# Nanobody variants against a DUF3168 domain-containing protein

The target was a DUF3168 domain-containing protein from Alphaproteobacteria.

Target sequence: MESALIAELLAAPSVKAKVVKRINWVRRPQGEALPAIVLHVIDRTPDVHHGGASGVVQARVQVDCWAASYAAAKSLARAVETALTARAFSRGAVRFDVILSIAERDDSFEEAGKPVFRTSLDLMVHHAAAS

Starting nanobody, numbered sequentially rather than by an antibody scheme: EVQLVESGGGVVQPGGSLRLSCVASRIIFSKNIMAWYRQTPGNQRDWLATILSNGKLYYADSVKGRFTVSRDNAKNTVYLQMNSLRPEDTALYYCRDFTTNYWGQGTLVTVSS

The two are predicted to dock like this:
């Protein structure tokens, strides 16, 4: 799931144009330019079924859209939503049945004396192995 | 303890229609996200459709235009209207609550001539 999400984001022209390759899991590399994307798995729940495994997984993924301005963070968040949500697709060995945007938060921080902005998307990612 | 019970499965001829129901016991809040899946023996479950709490709908390409999802929050029920059924739609149909991650036990649909 994780590498497939990065690959799909990098395949989206509107995302790639903003972040180039600055998409990472868990931690933003020290000194990396903005804008950038950082993803976190918040929760991963394999389904439990009394008749056997369904083969599908639900993951809750937070997508942090970092930028030097509030407008740039929001614009990146819109590009991420367009690239991932409201569609089914396959990337590598992963089938994504649907990705739903369920919440959004805005924050600001200070880095090296400069303001930075973060728009965080909460995504519900429903996926399985590609057939 | 949430329980989901699917009903409305049966045998139908190609080109026919069926309406499936999924009744949730206890609580489905207006915030719950509901989905329909199907499964054939030896295969993983295939996603068919999702209805968000705000009523927004998503469909798999294989069923778009033939299947319709709706919900009745007063009855804690989601529906799957299946039209123009084909033999390849033969499967065990499952309701899933994405919010609580519960599955129903399934209802069998057989499309045969």
């Amino acid at each position: 799931m994780e590498s497939a999400l990065i690959a799909e984001l990098l395949a989206a022209p509107s995302v790639k144009a903003k972040v180039v390759k600055r998409i990472n899991w868990v931690r933003r590399p020290q000194g990396e330019a903005l804008p950038a994307i950082v993803l976190h798995v918040i929760d991963r729940t394999p389904d439990v079924h009394h008749g056997g495994a369904s083969g599908v997984v639900q993951a809750r993924v937070q997508v942090d859209c970092w930028a030097a301005s509030y407008a740039a963070a929001k614009s990146l968040a819109r590009a991420v939503e367009t690239a991932l949500t409201a569609r089914a697709f396959s990337r590598g060995a992963v089938r994504f049945d649907v990705i739903l945007s369920i919440a959004e938060r805005d924050d600001s921080f200070e880095e090296a004396g400069k303001p930075v902005f973060r728009t965080s998307l909460d995504l519900m990612v429903h996926h399985a192995a590609a057939s | 303890e949430v329980q989901l019970v699917e009903s409305g499965g049966g045998v139908v001829q190609p080109g026919g229609s069926l309406r499936l129901s999924c009744v949730a016991s206890r609580i489905i809040f207006s915030k719950n996200i509901m989905a329909w899946y199907r499964q054939t023996p030896g295969n993983q479950r295939d996603w068919l459709a999702t209805i968000l709490s705000n009523g927004k709908l998503y469909y798999a390409d294989s069923v778009k235009g033939r299947f319709t999802v709706s919900r009745d929050n007063a009855k804690n029920t989601v529906y799957l209207q299946m039209n123009s059924l084909r033999p390849e739609d033969t499967a065990l149909y499952y309701c899933r609550d994405f919010t609580t991650n519960y599955w129903g036990q399934g209802t069998l649909v057989t499309v045969s001539s």

All structures and outcomes here were computed, so the verdicts reflect predictions rather than measured affinities.

## F98->Y/T99->N

The CDR3 swaps F98->Y/T99->N were predicted to be tolerated, and the starting design remained the incumbent. Like phenylalanine, the binder's Y98 lay against target V98, L100 and H126 and formed a backbone hydrogen bond to target Q58. Neither residue at position 99 engaged the target consistently. New packing of binder N101 on target T45, and of binder W103 on target S54, brought no net gain.

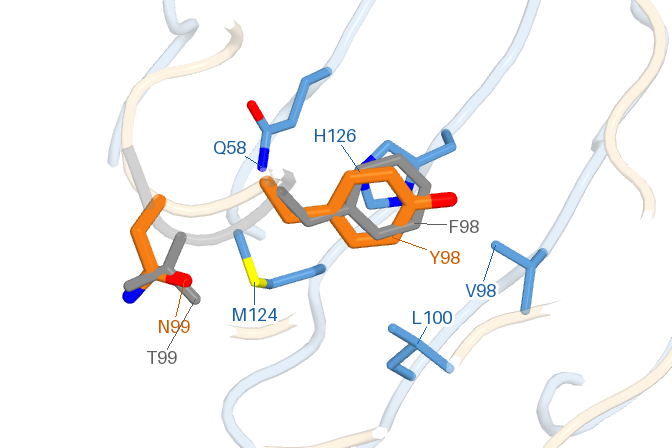
F98->Y/T99->N near target Q58, V98, L100, M124 and H126, with old side chains in gray, new ones in orange and target residues in blue. Each close-up shows one of several predicted models, with close polar atoms joined by dashes; some don't hold up in repeat predictions, and the text doesn't count them.

## F98->K

With F98->K, the nanobody was expected to be a weaker binder. The variant could not be placed reliably on the target. Lysine probably suited the largely nonpolar patch around target V98 and L100 poorly, since it replaced a flat ring with a flexible, charged chain.

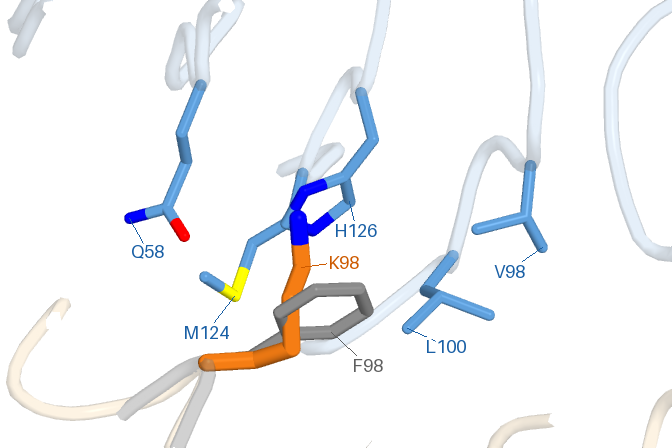
F98->K laid onto the earlier design's pose, with target Q58, V98, L100, M124 and H126.

## R96->H

R96->H, also in CDR3, was predicted to be damaging. The arginine had only grazed target D47, V56 and H126, yet the variant had no dependable binding mode. Its reach and positive charge near the acidic D47 may have mattered more than such light contact suggested.

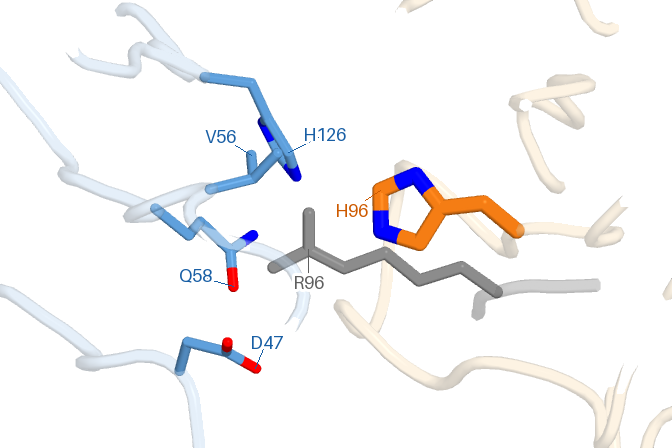
R96->H with target D47, V56, Q58 and H126.

## T50->K

The CDR2 swap T50->K gave what was expected to be a weaker binder. Threonine had just brushed target L100, and the lysine variant's placement was uncertain. There may have been too little room for a long side chain.

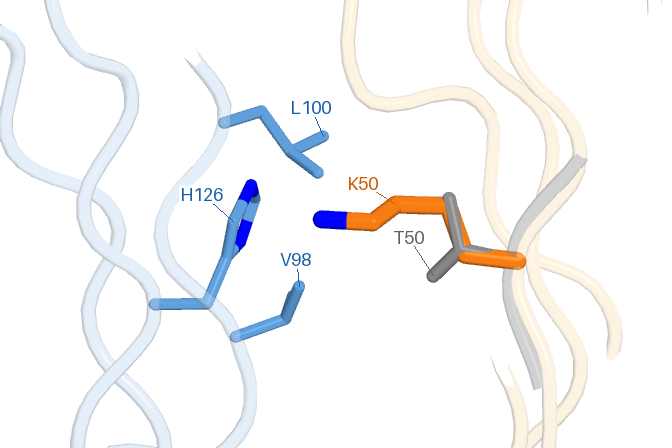
T50->K superimposed on the earlier design's pose, with target V98, L100 and H126.

## Y58->K/N101->P

Together, Y58->K in CDR2 and N101->P in CDR3 were predicted to be tolerated, leaving the incumbent in place. Binder position 58 traded packing on target A86 and L100 for a hydrogen bond to the A86 backbone. Where N101 had lightly touched target T45, P46, D47 and Q58, proline rested on T45 and made a main-chain hydrogen bond with V48.

Binder Q39, R96 and W103 also gained hydrogen bonds, to the target's A53 backbone, Q58 and V48 backbone, respectively. These polar contacts may simply have offset the lost aromatic packing.

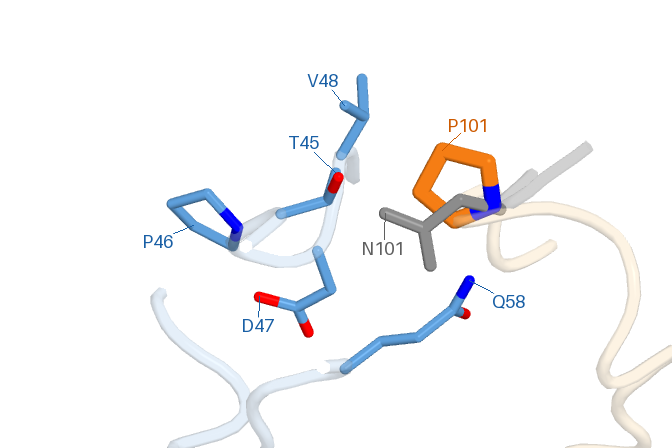
N101->P with target T45, P46, D47, V48 and Q58.

## Y58->W

Y58->W was predicted to be advantageous, and this variant became the incumbent. Tyrosine had lain against target A86 and L100, whereas tryptophan covered A86 and R87. The broader indole ring plausibly fitted this target loop better, as it can stack against an arginine side chain. Binder N101 also acquired a hydrogen bond to target Q58, so some of the benefit may have come from a shift across the interface.

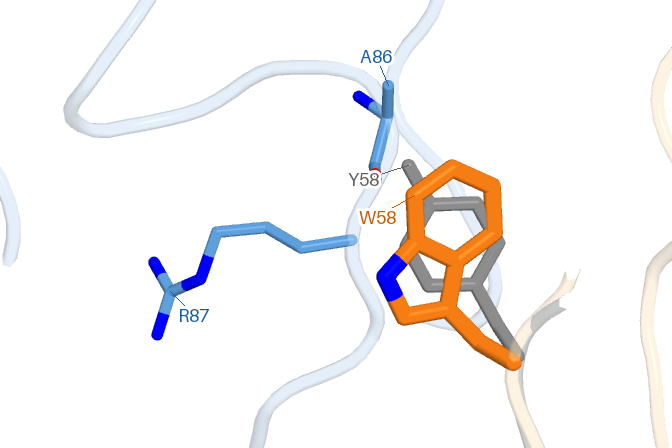
Y58->W beside target A86 and R87, with the old binder laid onto the new pose.

## F98->R

On the W58 background, F98->R was predicted to be severely damaging. The incumbent's phenylalanine sat against target D97, V98 and H126, while the arginine variant had no convincing placement. Any attraction to the acidic D97 apparently could not compensate for losing the ring.

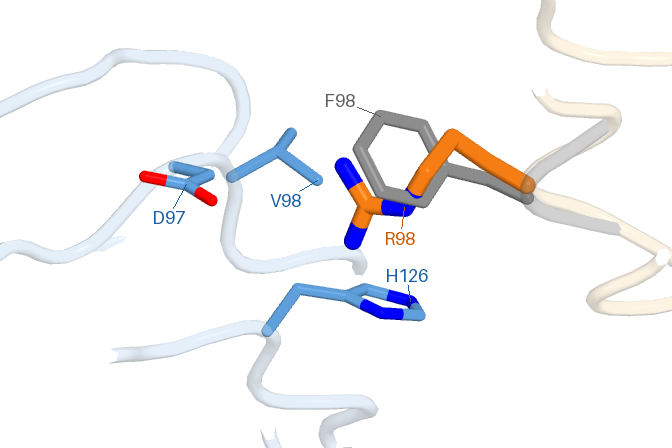
F98->R laid onto the earlier design's pose, with target D97, V98 and H126.

## F98->S

The F98->S variant was expected to be a much weaker binder, and its position on the target was unresolved. Serine is probably too small to span target V98 and H126 as phenylalanine had. Because it is uncharged, the result suggested that unwanted charge was not the only way to spoil this site.

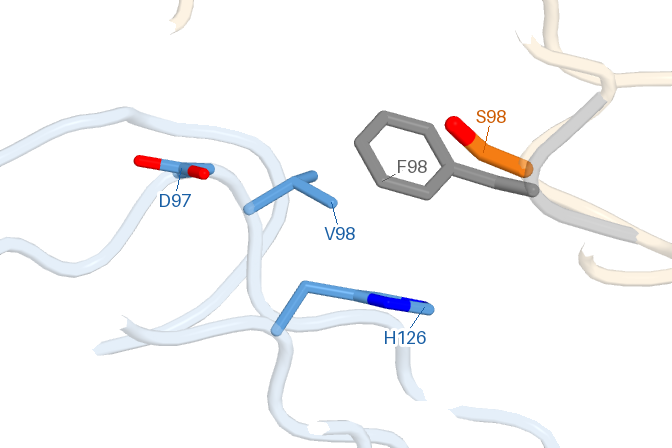
F98->S superimposed on the earlier design's pose, with target D97, V98 and H126.

## T50->M

A damaging effect was predicted for T50->M. In the incumbent, threonine made only glancing contact with target D97, and the methionine variant could not be positioned with confidence. Both a charged and a nonpolar long side chain had now fared worse here, which pointed to limited space or a structural role for threonine.

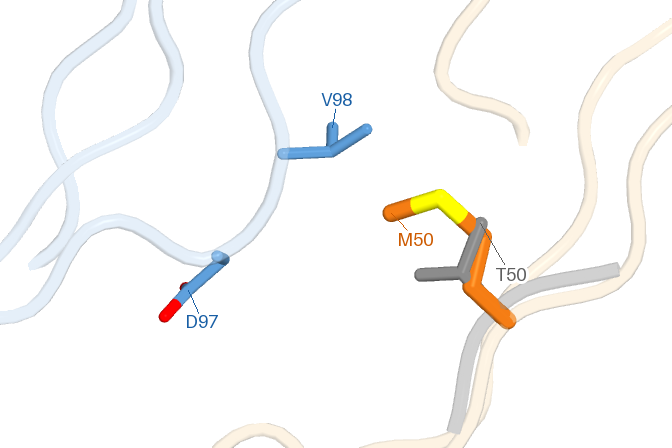
T50->M laid onto the earlier design's pose, with target D97 and V98.

## F98->E

F98->E was predicted to be highly damaging, again leaving no trustworthy model of the complex. Glutamate removed the ring that had covered target V98 and H126 and may also have been repelled by target D97. With basic, acidic and small polar replacements all unfavorable, loss of aromatic packing was the likeliest shared cause.

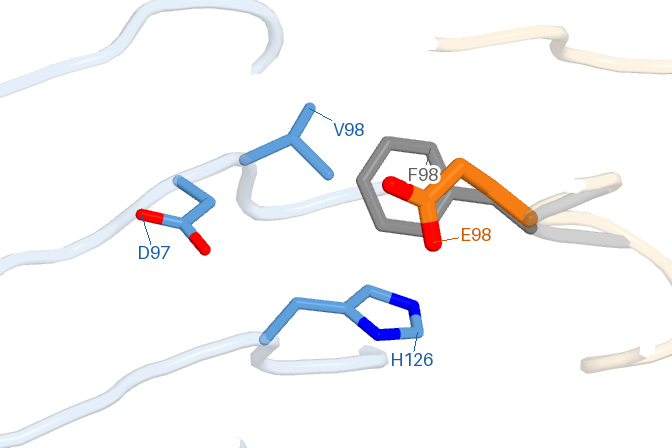
F98->E superimposed on the earlier design's pose, with target D97, V98 and H126.

## N101->H

N101->H was predicted to be tolerated and was not carried forward. Histidine preserved asparagine's hydrogen bond and packing with target Q58 and extended to target M124. Binder R96 also formed a hydrogen bond to Q58, but the added contacts yielded no clear advantage.

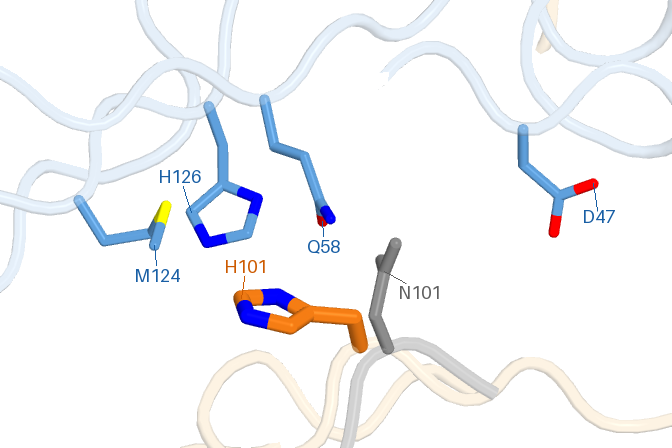
N101->H with target D47, Q58, M124 and H126.

## F98->Y

Made alone on the W58 background, F98->Y was expected to give a stronger binder, and it joined W58 in the new incumbent. Tyrosine retained the packing on target V98 and H126 but not that on D97. It kept the ring while adding a hydroxyl, although no new contact explained the gain. The same swap had been neutral earlier, so its value may have depended on having W58 or on leaving binder T99 unchanged.

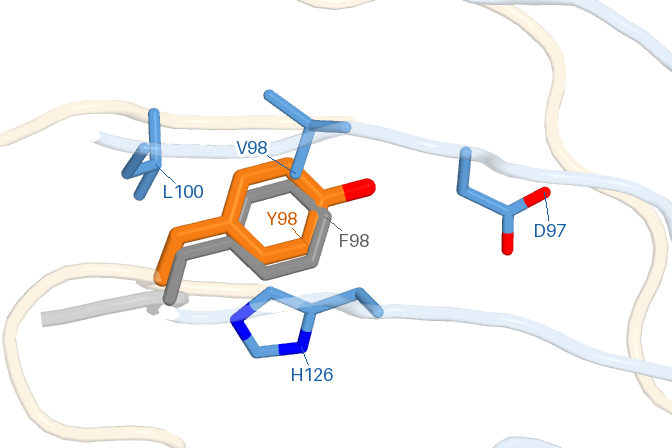
F98->Y with target D97, V98, L100 and H126.

## L52->M/N101->G

The pairing of L52->M in CDR2 with N101->G was predicted to be tolerated, and the incumbent stood. Methionine, like leucine, only skimmed target A86. Glycine gave up the hydrogen bond to target Q58, while binder R96 gained one to target H126. The bond from N101 therefore appeared dispensable, at least in this combination.

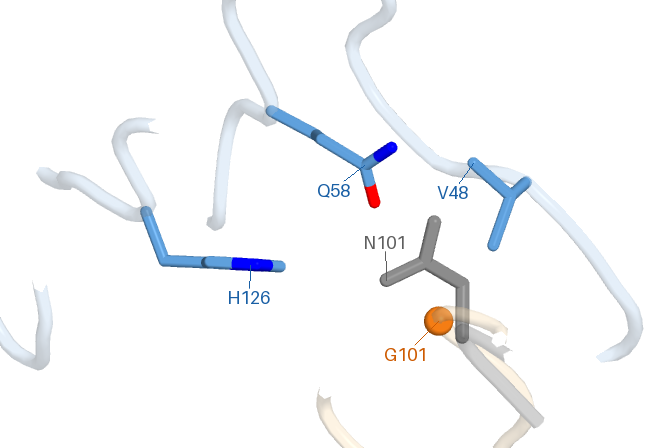
N101->G with target V48, Q58 and H126.

## W58->L/R96->W

The variant carrying W58->L/R96->W was expected to be a weaker binder. Tryptophan at binder position 58 had covered target A86, R87 and V98, of which leucine reached only A86. At position 96, a salt bridge to target D47 gave way to packing on target V98 and H126.

Further packing, from binder Y98 on target L100 and M124 and from binder N101 on target Q58, did not make up the difference. Either swap could have been responsible, although losing the salt bridge would fit the earlier result for R96->H.

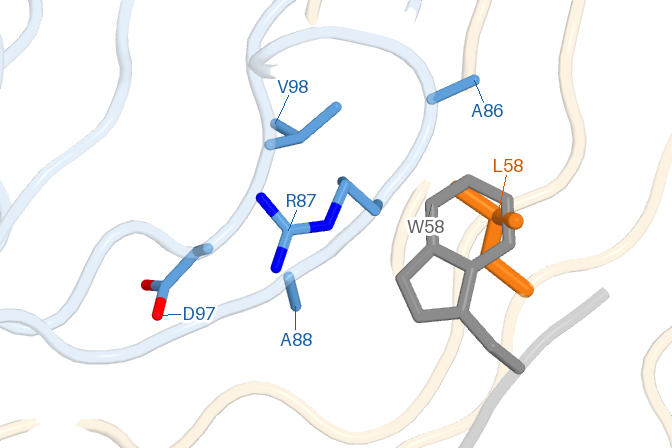
W58->L with target A86, R87, A88, D97 and V98.

## L52->F/W58->T

L52->F/W58->T was predicted to be advantageous, and both swaps entered the incumbent. Threonine kept only faint contact with target A86 and R87, but phenylalanine packed against A86 and V98, whereas leucine had scarcely reached A86. Binder K56 also gained a hydrogen bond to the A86 backbone.

The ring at position 52 seemed to take over much of tryptophan's role, with the smaller residue at 58 perhaps making room. Neither swap was tested alone, so the gain belonged to the pair.

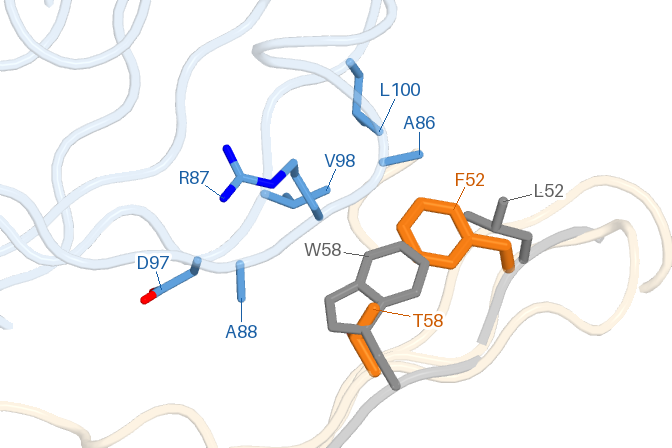
L52->F/W58->T with target A86, R87, A88, D97, V98 and L100.

## K56->L/N101->Q

K56->L/N101->Q was predicted to be damaging, and neither swap was kept. Leucine in CDR2 rested on target A86 but could not reproduce lysine's hydrogen bond to its backbone. Glutamine maintained the hydrogen bond to target Q58 and added packing there. Given the earlier tolerance at position 101, losing lysine was the more likely cause, though the swaps were not separated.

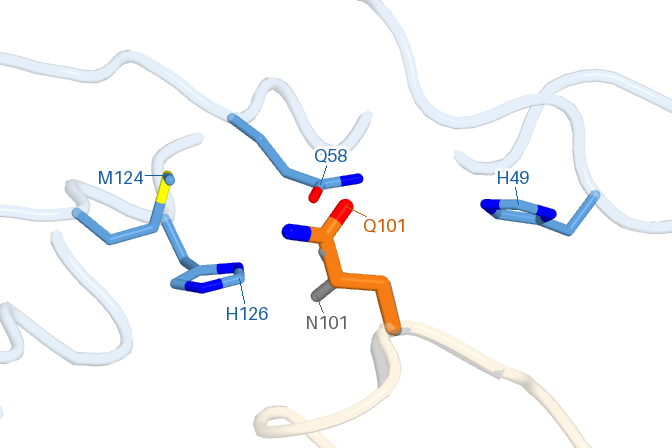
N101->Q with target H49, Q58, M124 and H126.

## The final design and the target's preferences

The best design overall differed from the start by L52->F/Y58->T/F98->Y. It was expected to be a much stronger binder than the starting nanobody, although its modelled interface was only moderately confident.

Final sequence: EVQLVESGGGVVQPGGSLRLSCVASRIIFSKNIMAWYRQTPGNQRDWLATIFSNGKLTYADSVKGRFTVSRDNAKNTVYLQMNSLRPEDTALYYCRDYTTNYWGQGTLVTVSS

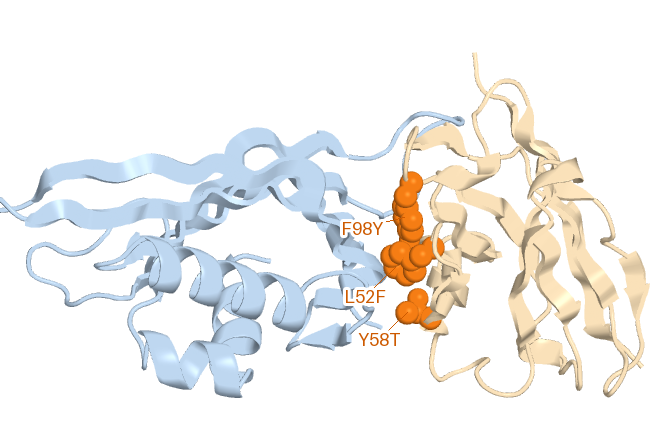
The whole final complex, with the target in pale blue, the binder in pale orange and the side chains that differ from the start as orange spheres.

The predictions most clearly favored an aromatic ring at binder position 98, against target V98 and H126, with tyrosine preferred once W58 was present. They also favored a CDR2 ring on target A86, supplied by W58 or, better, by F52 paired with T58. Beside it, a lysine at 56 able to hydrogen-bond to the A86 backbone appeared useful. Position 101, near target Q58, was more permissive.

The binder's framework supplied much of the remaining interface. Y37 hydrogen-bonded to target D97, W47 packed on target A88 and D97, and D46 formed a salt bridge with target R95. Binder Q44 and R45 made backbone-mediated hydrogen bonds with target A129, S54 and R95, while binder W103 lay against target D47, H49 and V56. In CDR1, I33 rested on target L100. None of these positions was varied, so their importance was inferred from the model alone.

The predictions argued against charged or small polar residues at binder position 98, long side chains in place of T50, and giving up R96 near target D47. Extra contacts alone were a poor guide, and the favored designs kept aromatic cover over the target's A86, V98 and H126 along with the polar partners around it.